# Tuning an antibody Fv against a DUF1805 protein

The target is a DUF1805 domain-containing protein from Massilicoli timonensis. Its binding site combines a short strand, neighbouring loops and helices rich in glutamate.

Target sequence: MKTMQLHGEYFIAVTIRLPHNEIRLITCTHGILCTAQFSVSFTQEHRSQCVMAIVEQGDSFEELLESQIISCTAAAAAKGITVGMSGEEALFGMFS

Starting antibody Fv: VH: EVQLQQSGTVLARPGASVKMSCEASGYTLTSSFMHWLKKRPGQGLEWIGTIVLSNGQTSYNQRFKGKAKLTAVTSTSTAYMELSSLTNEDSAVYYCTRPDSTRKSAFSLAYWGQGTTLTVSS VL: DIQMTQTTSSLSASLGDRVTISCRASQDIRNRLTWYQQKPDGTVKLLIYYTDNLESGVPSRFSGSGSGTDYSLTISNLEQEDVANYFCQQSRGGIYTFGGGTKLEIK

Modelled complex:
């Protein structure tokens, strides 16, 4: 886990190393930007309580931030986060 | 090379509905996004909406909510747009477009269909 | 909505000239600006993405610049094949709006 600073705000960048894969996500107290692969580890009940924005792939933290989100949770949508935003735009939408 | 093949010209009457298609072929893209655009003579392009082909999620321009409905069949790599309650204002050329990556170019329209002409007349 | 304005609707220049086409946004679009070339036959080609990144296969005589609300496409050493309509697009927030285009003709 590493602290990441973007435009004056602090985030936690997480890499989970698996035998043949790596999973990356960026999180803060307001929500999570993650991949489709990681999102399936949450139950539907947990996702309904969580502000999540989901991209297809995250082979780097730059890819997470620059990619378009393919889905988001209802809690994220309530904050104005929509499909087609960049990951960075979605992350900052979590603060609203 | 990626190709987007759109369905043919449509003639329709006011009040009707039309459904047009966009089929992707060629090399596999890394992006699941398909965008739909409207072009009227003498006017600029308008973005209608976006569909994610892998999960069917959509985002619409507010001006087209209730007018356009986007769907997709992932197994055939085909997106559909249905326009309802047609008026003369819906007469236009409609394009489907796709990006070729998920990075900075993901927000750019790299591949364009040939367009589908819709004419609404009484 | 963020409106994109191209105030010049047509432009005439000579072979070998350098021209600049402008595009202005109604609010800051944070460099999320793309340029397209539409040939007379209607085909559309992506030229420049994210303000100044040249798309693969596009001649280096095309370049982009700008920030905030003001963006430009520059074409150096004009060639006959550059006869086309050039339009911009912004994508901030995953919402797309387009400039009205600038037709380039060579006399």
């Amino acid at each position: 886990m590493k602290t990441m600073q973007l435009h004056g705000e602090y985030f936690i960048a997480v890499t989970i190393r698996l035998p043949h894969n790596e999973i990356r996500l960026i999180t803060c107290t307001h929500g999570i930007l993650c991949t489709a692969q990681f999102s399936v580890s949450f139950t539907q009940e947990h996702r309904s309580q969580c502000v999540m924005a989901i991209v297809e792939q995250g082979d780097s933290f730059e890819e997470l931030l620059e990619s378009q989100i393919i889905s988001c949770t209802a809690a994220a949508a309530a904050k104005g986060i929509t499909v087609g935003m960049s990951g960075e735009e979605a992350l900052f939408g979590m603060f609203s | 090379e990626v190709q987007l093949q759109q369905s043919g010209t449509v003639l329709a009457r006011p009040g009707a509905s039309v459904k047009m298609s966009c089929e992707a072929s060629g090399y596999t893209l890394t992006s699941s996004f398909m965008h739909w655009l409207k072009k009227r003579p003498g006017q600029g392009l308008e973005w209608i909406g976006t569909i994610v082909l892998s999960n069917g999620q959509t985002s619409y321009n507010q001006r087209f909510k209730g007018k356009a409905k986007l769907t997709a069949v992932t197994s055939t790599s085909t997106a559909y747009m249905e326009l309802s309650s047609l008026t003369n204002e819906d007469s236009a050329v409609y394009y489907c477009t796709r990006p070729d990556s998920t990075r900075k170019s993901a927000f750019s329209l790299a591949y364009w269909g040939q367009g589908t002409t819709l004419t609404v007349s009484s | 909505d963020i409106q994109m304005t191209q105030t010049t609707s047509s432009l005439s220049a000579s072979l070998g000239d350098r021209v600049t086409i402008s595009c202005r946004a109604s609010q800051d679009i944070r460099n999320r600006l793309t340029w397209y070339q539409q040939k007379p036959d209607g085909t559309v080609k992506l030229l420049i993405y994210y303000t100044d990144n040249l798309e693969s296969g596009v001649p280096s005589r095309f370049s982009g610049s700008g920030s905030g609300t003001d963006y430009s496409l520059t074409i150096s050493n004009l060639e006959q094949e550059d006869v086309a309509n050039y339009f911009c697009q912004q994508s901030r927030g995953g919402i797309y709006t387009f400039g009205g285009g600038t037709k380039l003709e060579i006399k």

Residues are numbered sequentially along each chain, without an antibody numbering scheme. All structures and effects on binding described here are computed, not measured.

In the starting model, heavy Phe33, Val52, Asn55 and Gln57 lie along the target strand from Gln68 to Ser71. Heavy Phe107 and light Tyr96 also meet target Gln68. Heavy Lys104 rests against target Glu66, while light Arg30 and Arg32 form salt bridges with target Glu88 and Glu89, respectively.

## Heavy S54K and heavy K104R

What happens when S54K in CDR-H2 is combined with K104R in CDR-H3?

Prediction: The modelled interaction gets stronger than in the starting design. Heavy Ser54 has no stable partner, whereas Lys54 forms a salt bridge with target Glu56. Heavy Arg104 turns the lysine's simple packing against target Glu66 into a salt bridge. Nearby, heavy Val52 gains contact with target Val83, and heavy Gln57 hydrogen-bonds to target Ser71. Charge pairing probably explains the gain, though neither mutation is tested alone. This variant becomes the current lead.

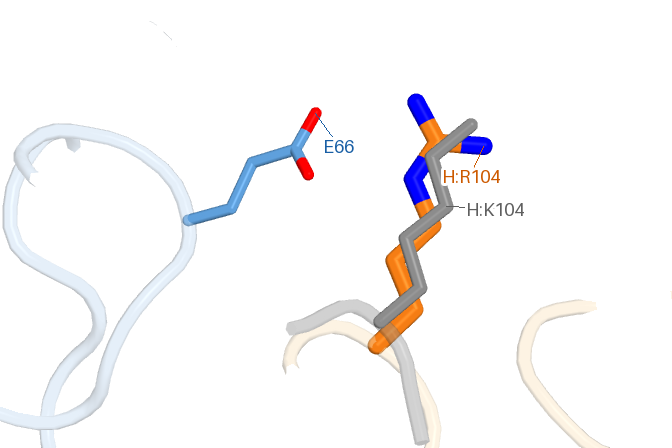
Heavy K104R beside target Glu66, with the old side chain in gray, the new one in orange and the target in blue. Only one of the repeated predictions is pictured each time, with dashes for its possible hydrogen bonds; only those that persist from model to model count as bonds in the text.

## Heavy F33S and heavy V52S

How does the current lead respond to F33S in CDR-H1 and V52S in CDR-H2?

Prediction: Predicted affinity is far lower, and both mutations are dropped. Heavy Phe33 lies against target Gln68, Ile70 and Gly84, and heavy Val52 against target Ile70 and Val83. Ser33 instead hydrogen-bonds to Gln68, while Ser52 only grazes Ile70. New hydrogen bonds appear elsewhere along the strand, but they apparently cannot replace the lost nonpolar packing.

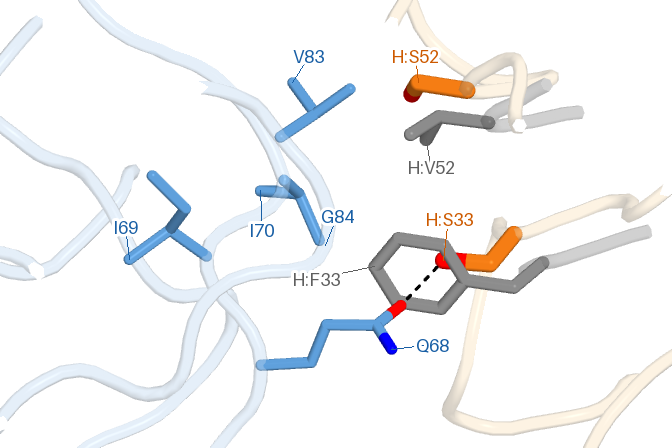
Heavy F33S and V52S with target Gln68, Ile69, Ile70, Val83 and Gly84.

## Light R92S

What does R92S do in CDR-L3?

Prediction: The mutation is predicted to improve binding and joins the current lead. Both arginine and serine only brush target Glu89, so direct contact does not explain the gain. Elsewhere, hydrogen bonds form from heavy Ser59 to target Thr82 and from light Arg32 to target Ser86, while heavy Phe107 loses contact with target Met85. The smaller side chain may let its surroundings settle more favorably.

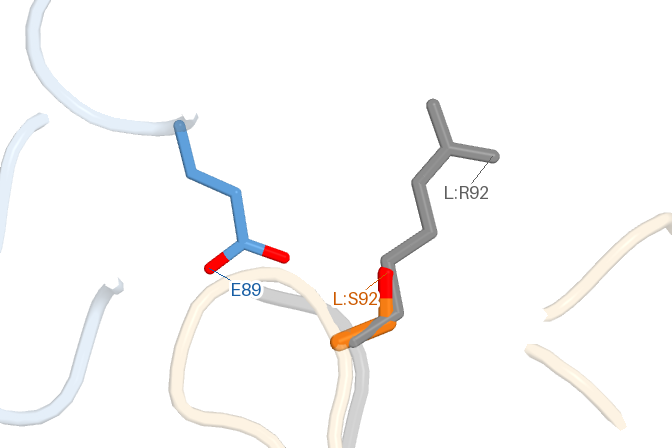
Light R92S beside target Glu89.

## Heavy A106Y and light S92G

What follows from pairing A106Y in CDR-H3 with light S92G?

Prediction: The modelled interaction gets much weaker, so the current lead stays. Heavy Ala106 skims target Gln68, whereas Tyr106 rests on target Ser67. Light Gly92 gives up the serine's faint contact with target Glu89, and the recently gained hydrogen bonds to target Thr82 and Ser86 disappear. The ring may displace its neighbours, or glycine may loosen CDR-L3.

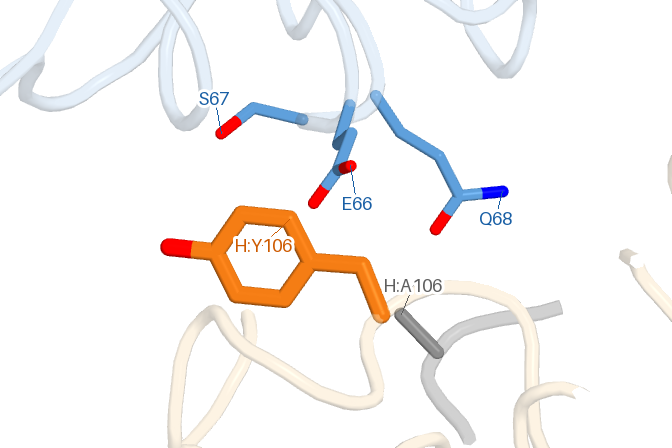
Heavy A106Y with target Glu66, Ser67 and Gln68.

## Light R30G and light G94I

How does a variant with R30G in CDR-L1 and G94I in CDR-L3 fare?

Prediction: The pair is predicted to impair binding severely and is discarded. No reliable complex emerges, so only the old contacts offer clues. Light Arg30 forms a salt bridge with target Glu88, which glycine cannot do. Light Gly94 sits close to target Gly84, Met85 and Glu89, where a branched isoleucine may not fit.

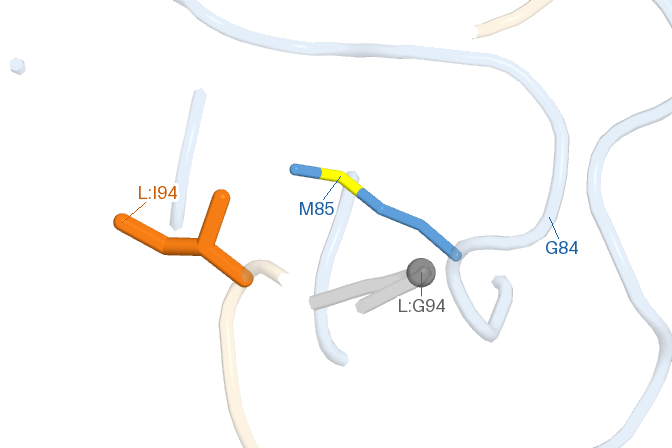
Light G94I, overlaid on the current lead's pose, with target Gly84 and Met85.

## Heavy Q57V and light G93N

What is the effect of Q57V in CDR-H2 together with G93N in CDR-L3?

Prediction: Predicted affinity falls sharply, and neither mutation is kept. The variant has no dependable placement on the target. In the current lead, heavy Gln57 lies against target Ser71 and hydrogen-bonds to it, a bond that valine's side chain cannot make. Light Gly93 bonds to target Glu89 through its backbone, perhaps using a conformation that suits asparagine less well.

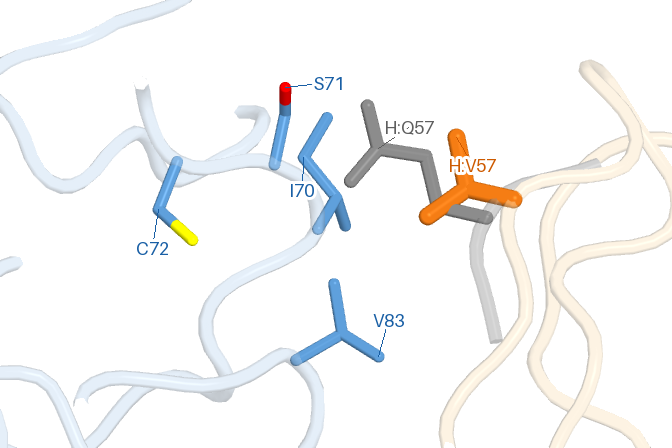
Heavy Q57V, overlaid on the current lead's pose, with target Ile70, Ser71, Cys72 and Val83.

## Heavy A106G and light G93E

Where do heavy A106G and light G93E take the design?

Prediction: The modelled interaction is much weaker, with an uncertain binding position, and the current lead is retained. Heavy Ala106 has only marginal contact with target Gln68 to lose, although glycine could make its loop more mobile. Light G93E puts a negative charge where the backbone bonds to target Glu89. Repulsion is plausible, but this pair does not isolate it.

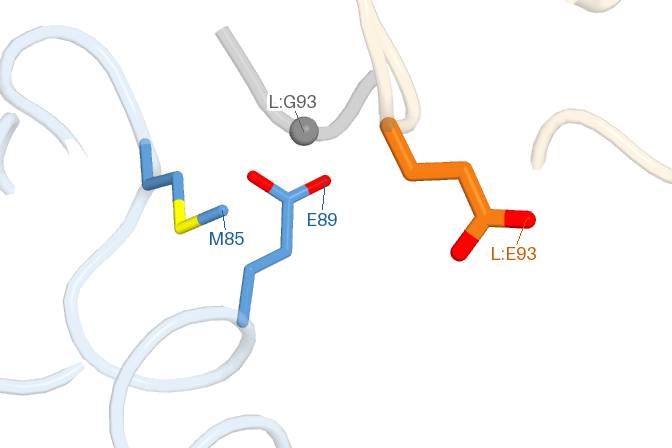
Light G93E, overlaid on the current lead's pose, with target Met85 and Glu89.

## Light S92Q

What does light S92Q do on its own?

Prediction: Predicted affinity is about the same, so serine stays. Glutamine, like serine, hardly engages target Glu89. Heavy Phe107 regains its contact with target Met85 without evident benefit. Light position 92 thus seems to tolerate a longer neutral, polar side chain.

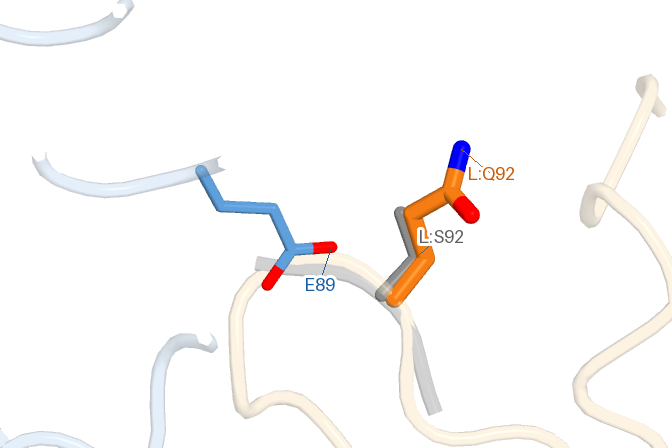
Light S92Q beside target Glu89.

## Heavy F33K

How does the interface respond to heavy F33K alone?

Prediction: This mutation is predicted to impair binding greatly and is rejected. The lysine variant cannot be placed reliably, so its contacts are unknown. The phenylalanine it replaces covers target Gln68, Ile70 and Gly84, none of which is acidic. Burying a positive charge there would probably strip away its water without supplying a countercharge.

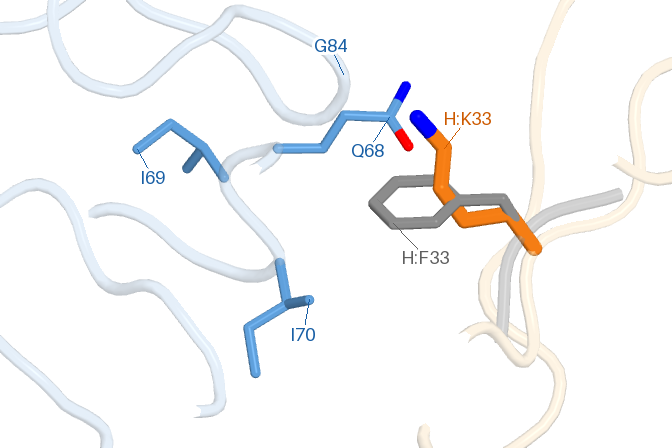
Heavy F33K, overlaid on the current lead's pose, with target Gln68, Ile69, Ile70 and Gly84.

## Heavy F33Y and heavy T58A

What happens when heavy F33Y accompanies T58A in CDR-H2?

Prediction: The modelled interaction weakens markedly, no convincing arrangement emerges, and the variant is set aside. Tyrosine adds a hydroxyl to the ring that meets target Gln68, Ile70 and Gly84, and that group may lack room or a partner. Heavy Thr58 only skirts target Thr82 and Val83, but it could support the shape of its loop, so tyrosine cannot take all the blame.

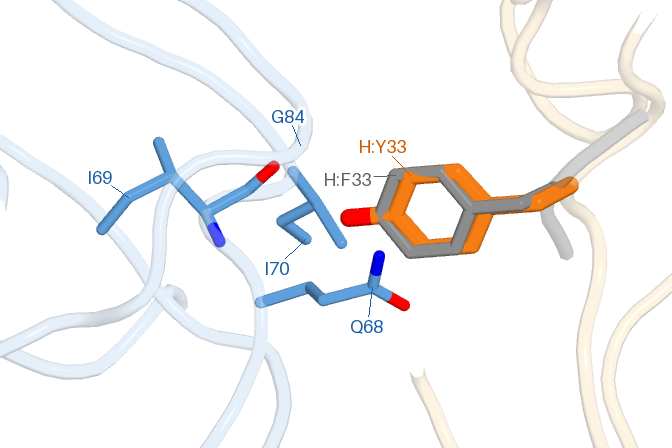
Heavy F33Y, overlaid on the current lead's pose, with target Gln68, Ile69, Ile70 and Gly84.

## Heavy Q57V and light S92K

How does heavy Q57V fare alongside light S92K?

Prediction: Predicted affinity is far lower, with no trustworthy bound structure, and the current lead stands. Valine removes the heavy Gln57 amide that bonds to target Ser71, while lysine returns a positive charge to a position at the fringe of target Glu89. Both variants containing Q57V do poorly, which suggests that the glutamine matters, although each carries another mutation.

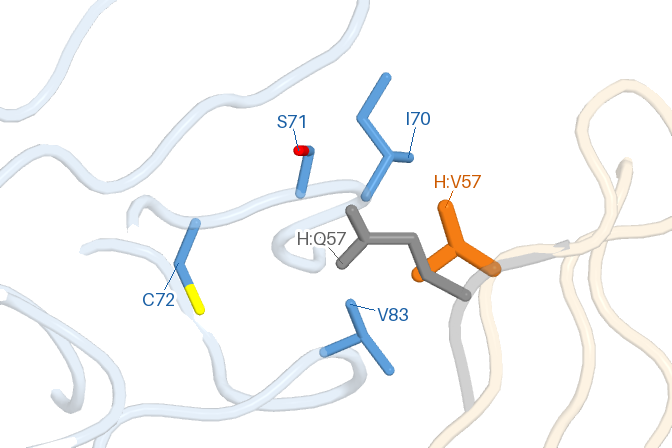
Heavy Q57V in this variant, overlaid on the current lead's pose, with target Ile70, Ser71, Cys72 and Val83.

## Light Y96W

What comes of exchanging aromatic rings through Y96W in CDR-L3?

Prediction: The modelled interaction gets much weaker, so tyrosine is kept. Light Tyr96 hydrogen-bonds to target Gln68, whereas tryptophan finds no lasting contact. The heavy chain gains contacts with target Ile69 and Val83 but loses hydrogen bonds to target Ser71 and Thr82 and packing against target Glu63. The larger ring lacks tyrosine's hydroxyl and appears to disturb the wider fit as well.

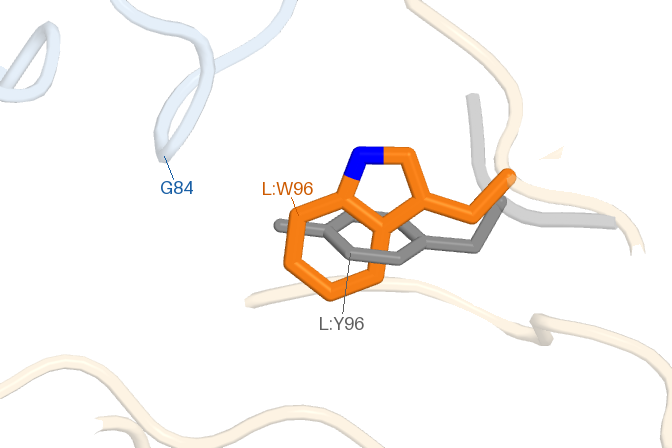
Light Y96W near target Gly84, with the current lead overlaid on the variant's pose.

## Light S92Y

What is the result of light S92Y alone?

Prediction: Predicted affinity is lower, and serine remains. Tyrosine makes no more of target Glu89 than serine does. Heavy Phe107 recovers contact with target Met85, but light Arg32 loses its hydrogen bond to target Ser86. That bond is also absent with light Arg92, hinting that very large side chains here interfere indirectly.

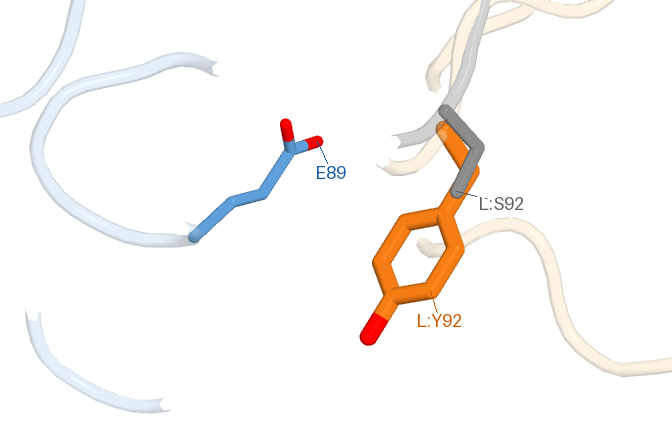
Light S92Y beside target Glu89.

## Heavy V52I and light S92R

How does heavy V52I behave with the reversion light S92R?

Prediction: Together they are predicted to impair binding substantially, and neither is adopted. The bound geometry is unresolved. Heavy Val52 already fits against target Ile70 and Val83, so isoleucine's extra carbon may crowd them. Light S92R undoes an earlier gain near target Glu89 and probably contributes to the loss.

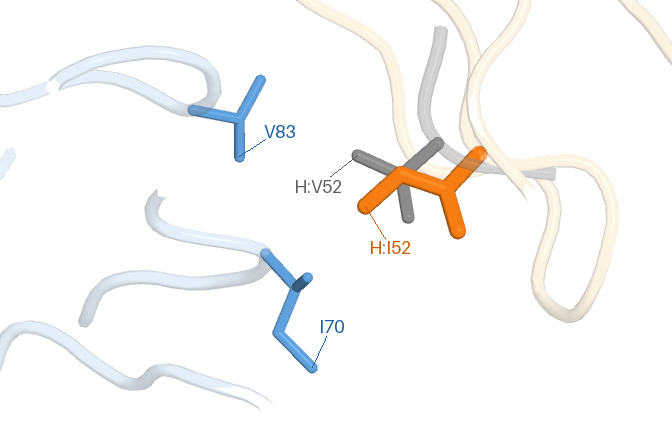
Heavy V52I, overlaid on the current lead's pose, with target Ile70 and Val83.

## Heavy S59R and light S92E

What do S59R in CDR-H2 and light S92E do together?

Prediction: A large drop in predicted affinity leaves the current lead in place. Heavy Arg59 rests on target Val83, replacing the serine's packing and hydrogen bond with target Thr82. Light Glu92 loses touch with target Glu89, possibly through repulsion. Despite new contacts with target Glu56 and Gln68, heavy Lys54 loses its salt bridge and heavy Gln57 leaves target Ser71, suggesting that CDR-H2 is pushed out of position.

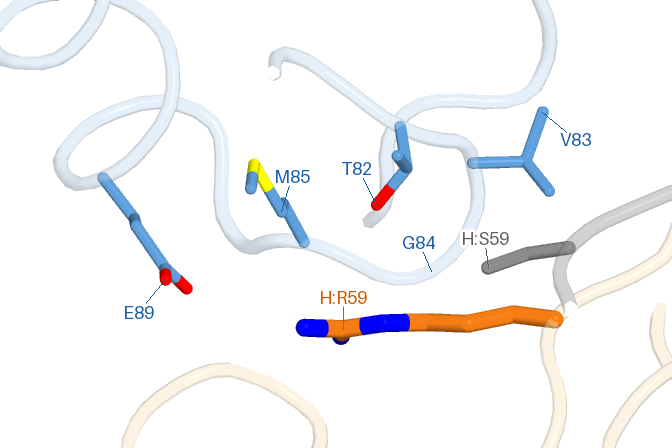
Heavy S59R with target Thr82, Val83, Gly84, Met85 and Glu89.

## Heavy F33L and heavy S105G

What follows when heavy F33L is paired with S105G in CDR-H3?

Prediction: The modelled interaction gets stronger, and this variant becomes the current lead. Heavy Leu33 keeps the packing against target Gln68 but gives up phenylalanine's contacts with target Ile70 and Gly84. Heavy position 105 has no stable target partner before or after, and heavy Ser59 loses its hydrogen bond to target Thr82. These changes do not explain the gain. Leucine may fit more easily, or glycine may relax CDR-H3, but their effects cannot be separated.

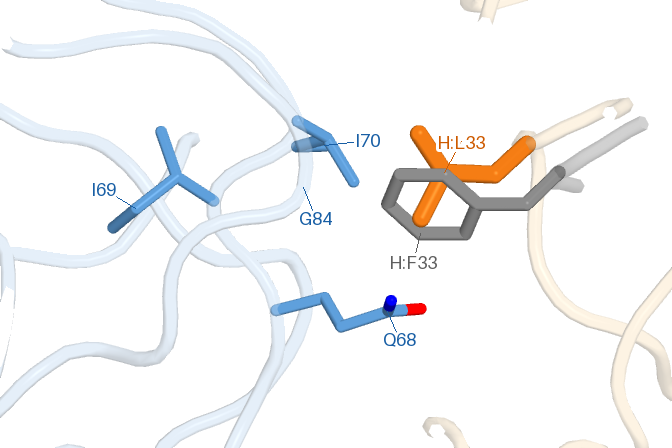
Heavy F33L with target Gln68, Ile69, Ile70 and Gly84.

## Heavy L33G and heavy F107G

How does the current lead respond to heavy L33G with F107G in CDR-H3?

Prediction: The pair is predicted to impair binding and is not kept. Heavy Gly33 scarcely reaches target Gln68, where leucine packs. Heavy Gly107 trades the ring's contacts with target Gln68, Met85 and Ser86 for a glancing one with target Gly84. The antibody shifts, gaining contacts at target Thr82 and Val83 while light Arg30, Gly93 and Tyr96 lose their polar bonds. The two hydrophobic side chains may therefore help hold the light chain in position.

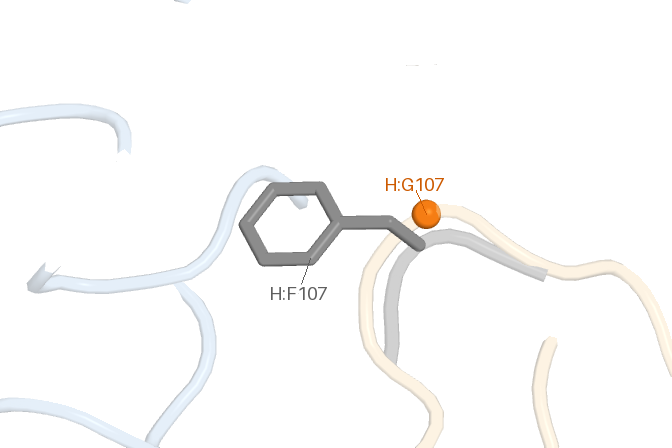
Heavy F107G, with the current lead overlaid on the variant's pose and no target residue near enough to draw.

## The final design

The best design carries heavy F33L, S54K, K104R and S105G, plus light R92S. Its predicted affinity is far higher than that of the starting antibody, and its interface is modelled with confidence.

Final sequence: VH: EVQLQQSGTVLARPGASVKMSCEASGYTLTSSLMHWLKKRPGQGLEWIGTIVLKNGQTSYNQRFKGKAKLTAVTSTSTAYMELSSLTNEDSAVYYCTRPDSTRRGAFSLAYWGQGTTLTVSS VL: DIQMTQTTSSLSASLGDRVTISCRASQDIRNRLTWYQQKPDGTVKLLIYYTDNLESGVPSRFSGSGSGTDYSLTISNLEQEDVANYFCQQSSGGIYTFGGGTKLEIK

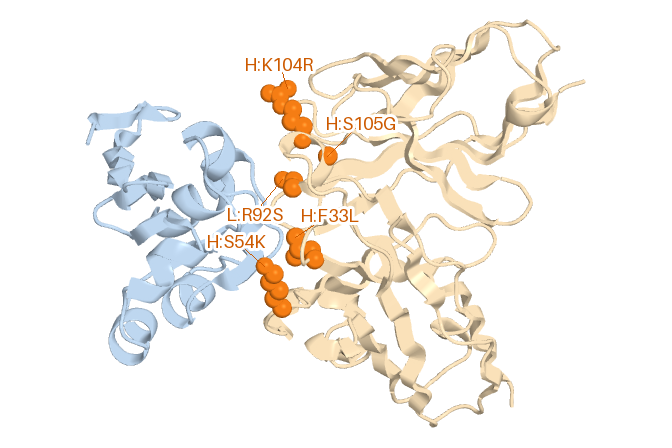
The final complex, with the target in pale blue, the antibody in pale orange and side chains that differ from the start as orange spheres.

## What this target wants from a binder

The predictions favor positive side chains facing the target's glutamates: heavy Lys54 at Glu56, heavy Arg103 and Arg104 at Glu66, light Arg30 at Glu88 and light Arg32 at Glu89.

Between these charges, they favor nonpolar packing, with heavy Leu33 and Phe107 against target Gln68 and heavy Val52 against target Ile70 and Val83. Polar groups complete the fit: heavy Asn55 and Gln57 bond to the target strand, and light Tyr96 and the backbone of heavy Ala106 bond to target Gln68. In CDR-L3, serine or glutamine suits position 92, and Gly93 offers its backbone to target Glu89.

Single mutations argue against lysine at heavy 33, tryptophan at light 96, and arginine or tyrosine at light 92. With less certainty, paired mutations argue against stripping away the hydrophobic side chains, replacing heavy Gln57, enlarging heavy Ser59, heavy Ala106 or light Gly93 and Gly94, and placing acidic residues near target Glu89.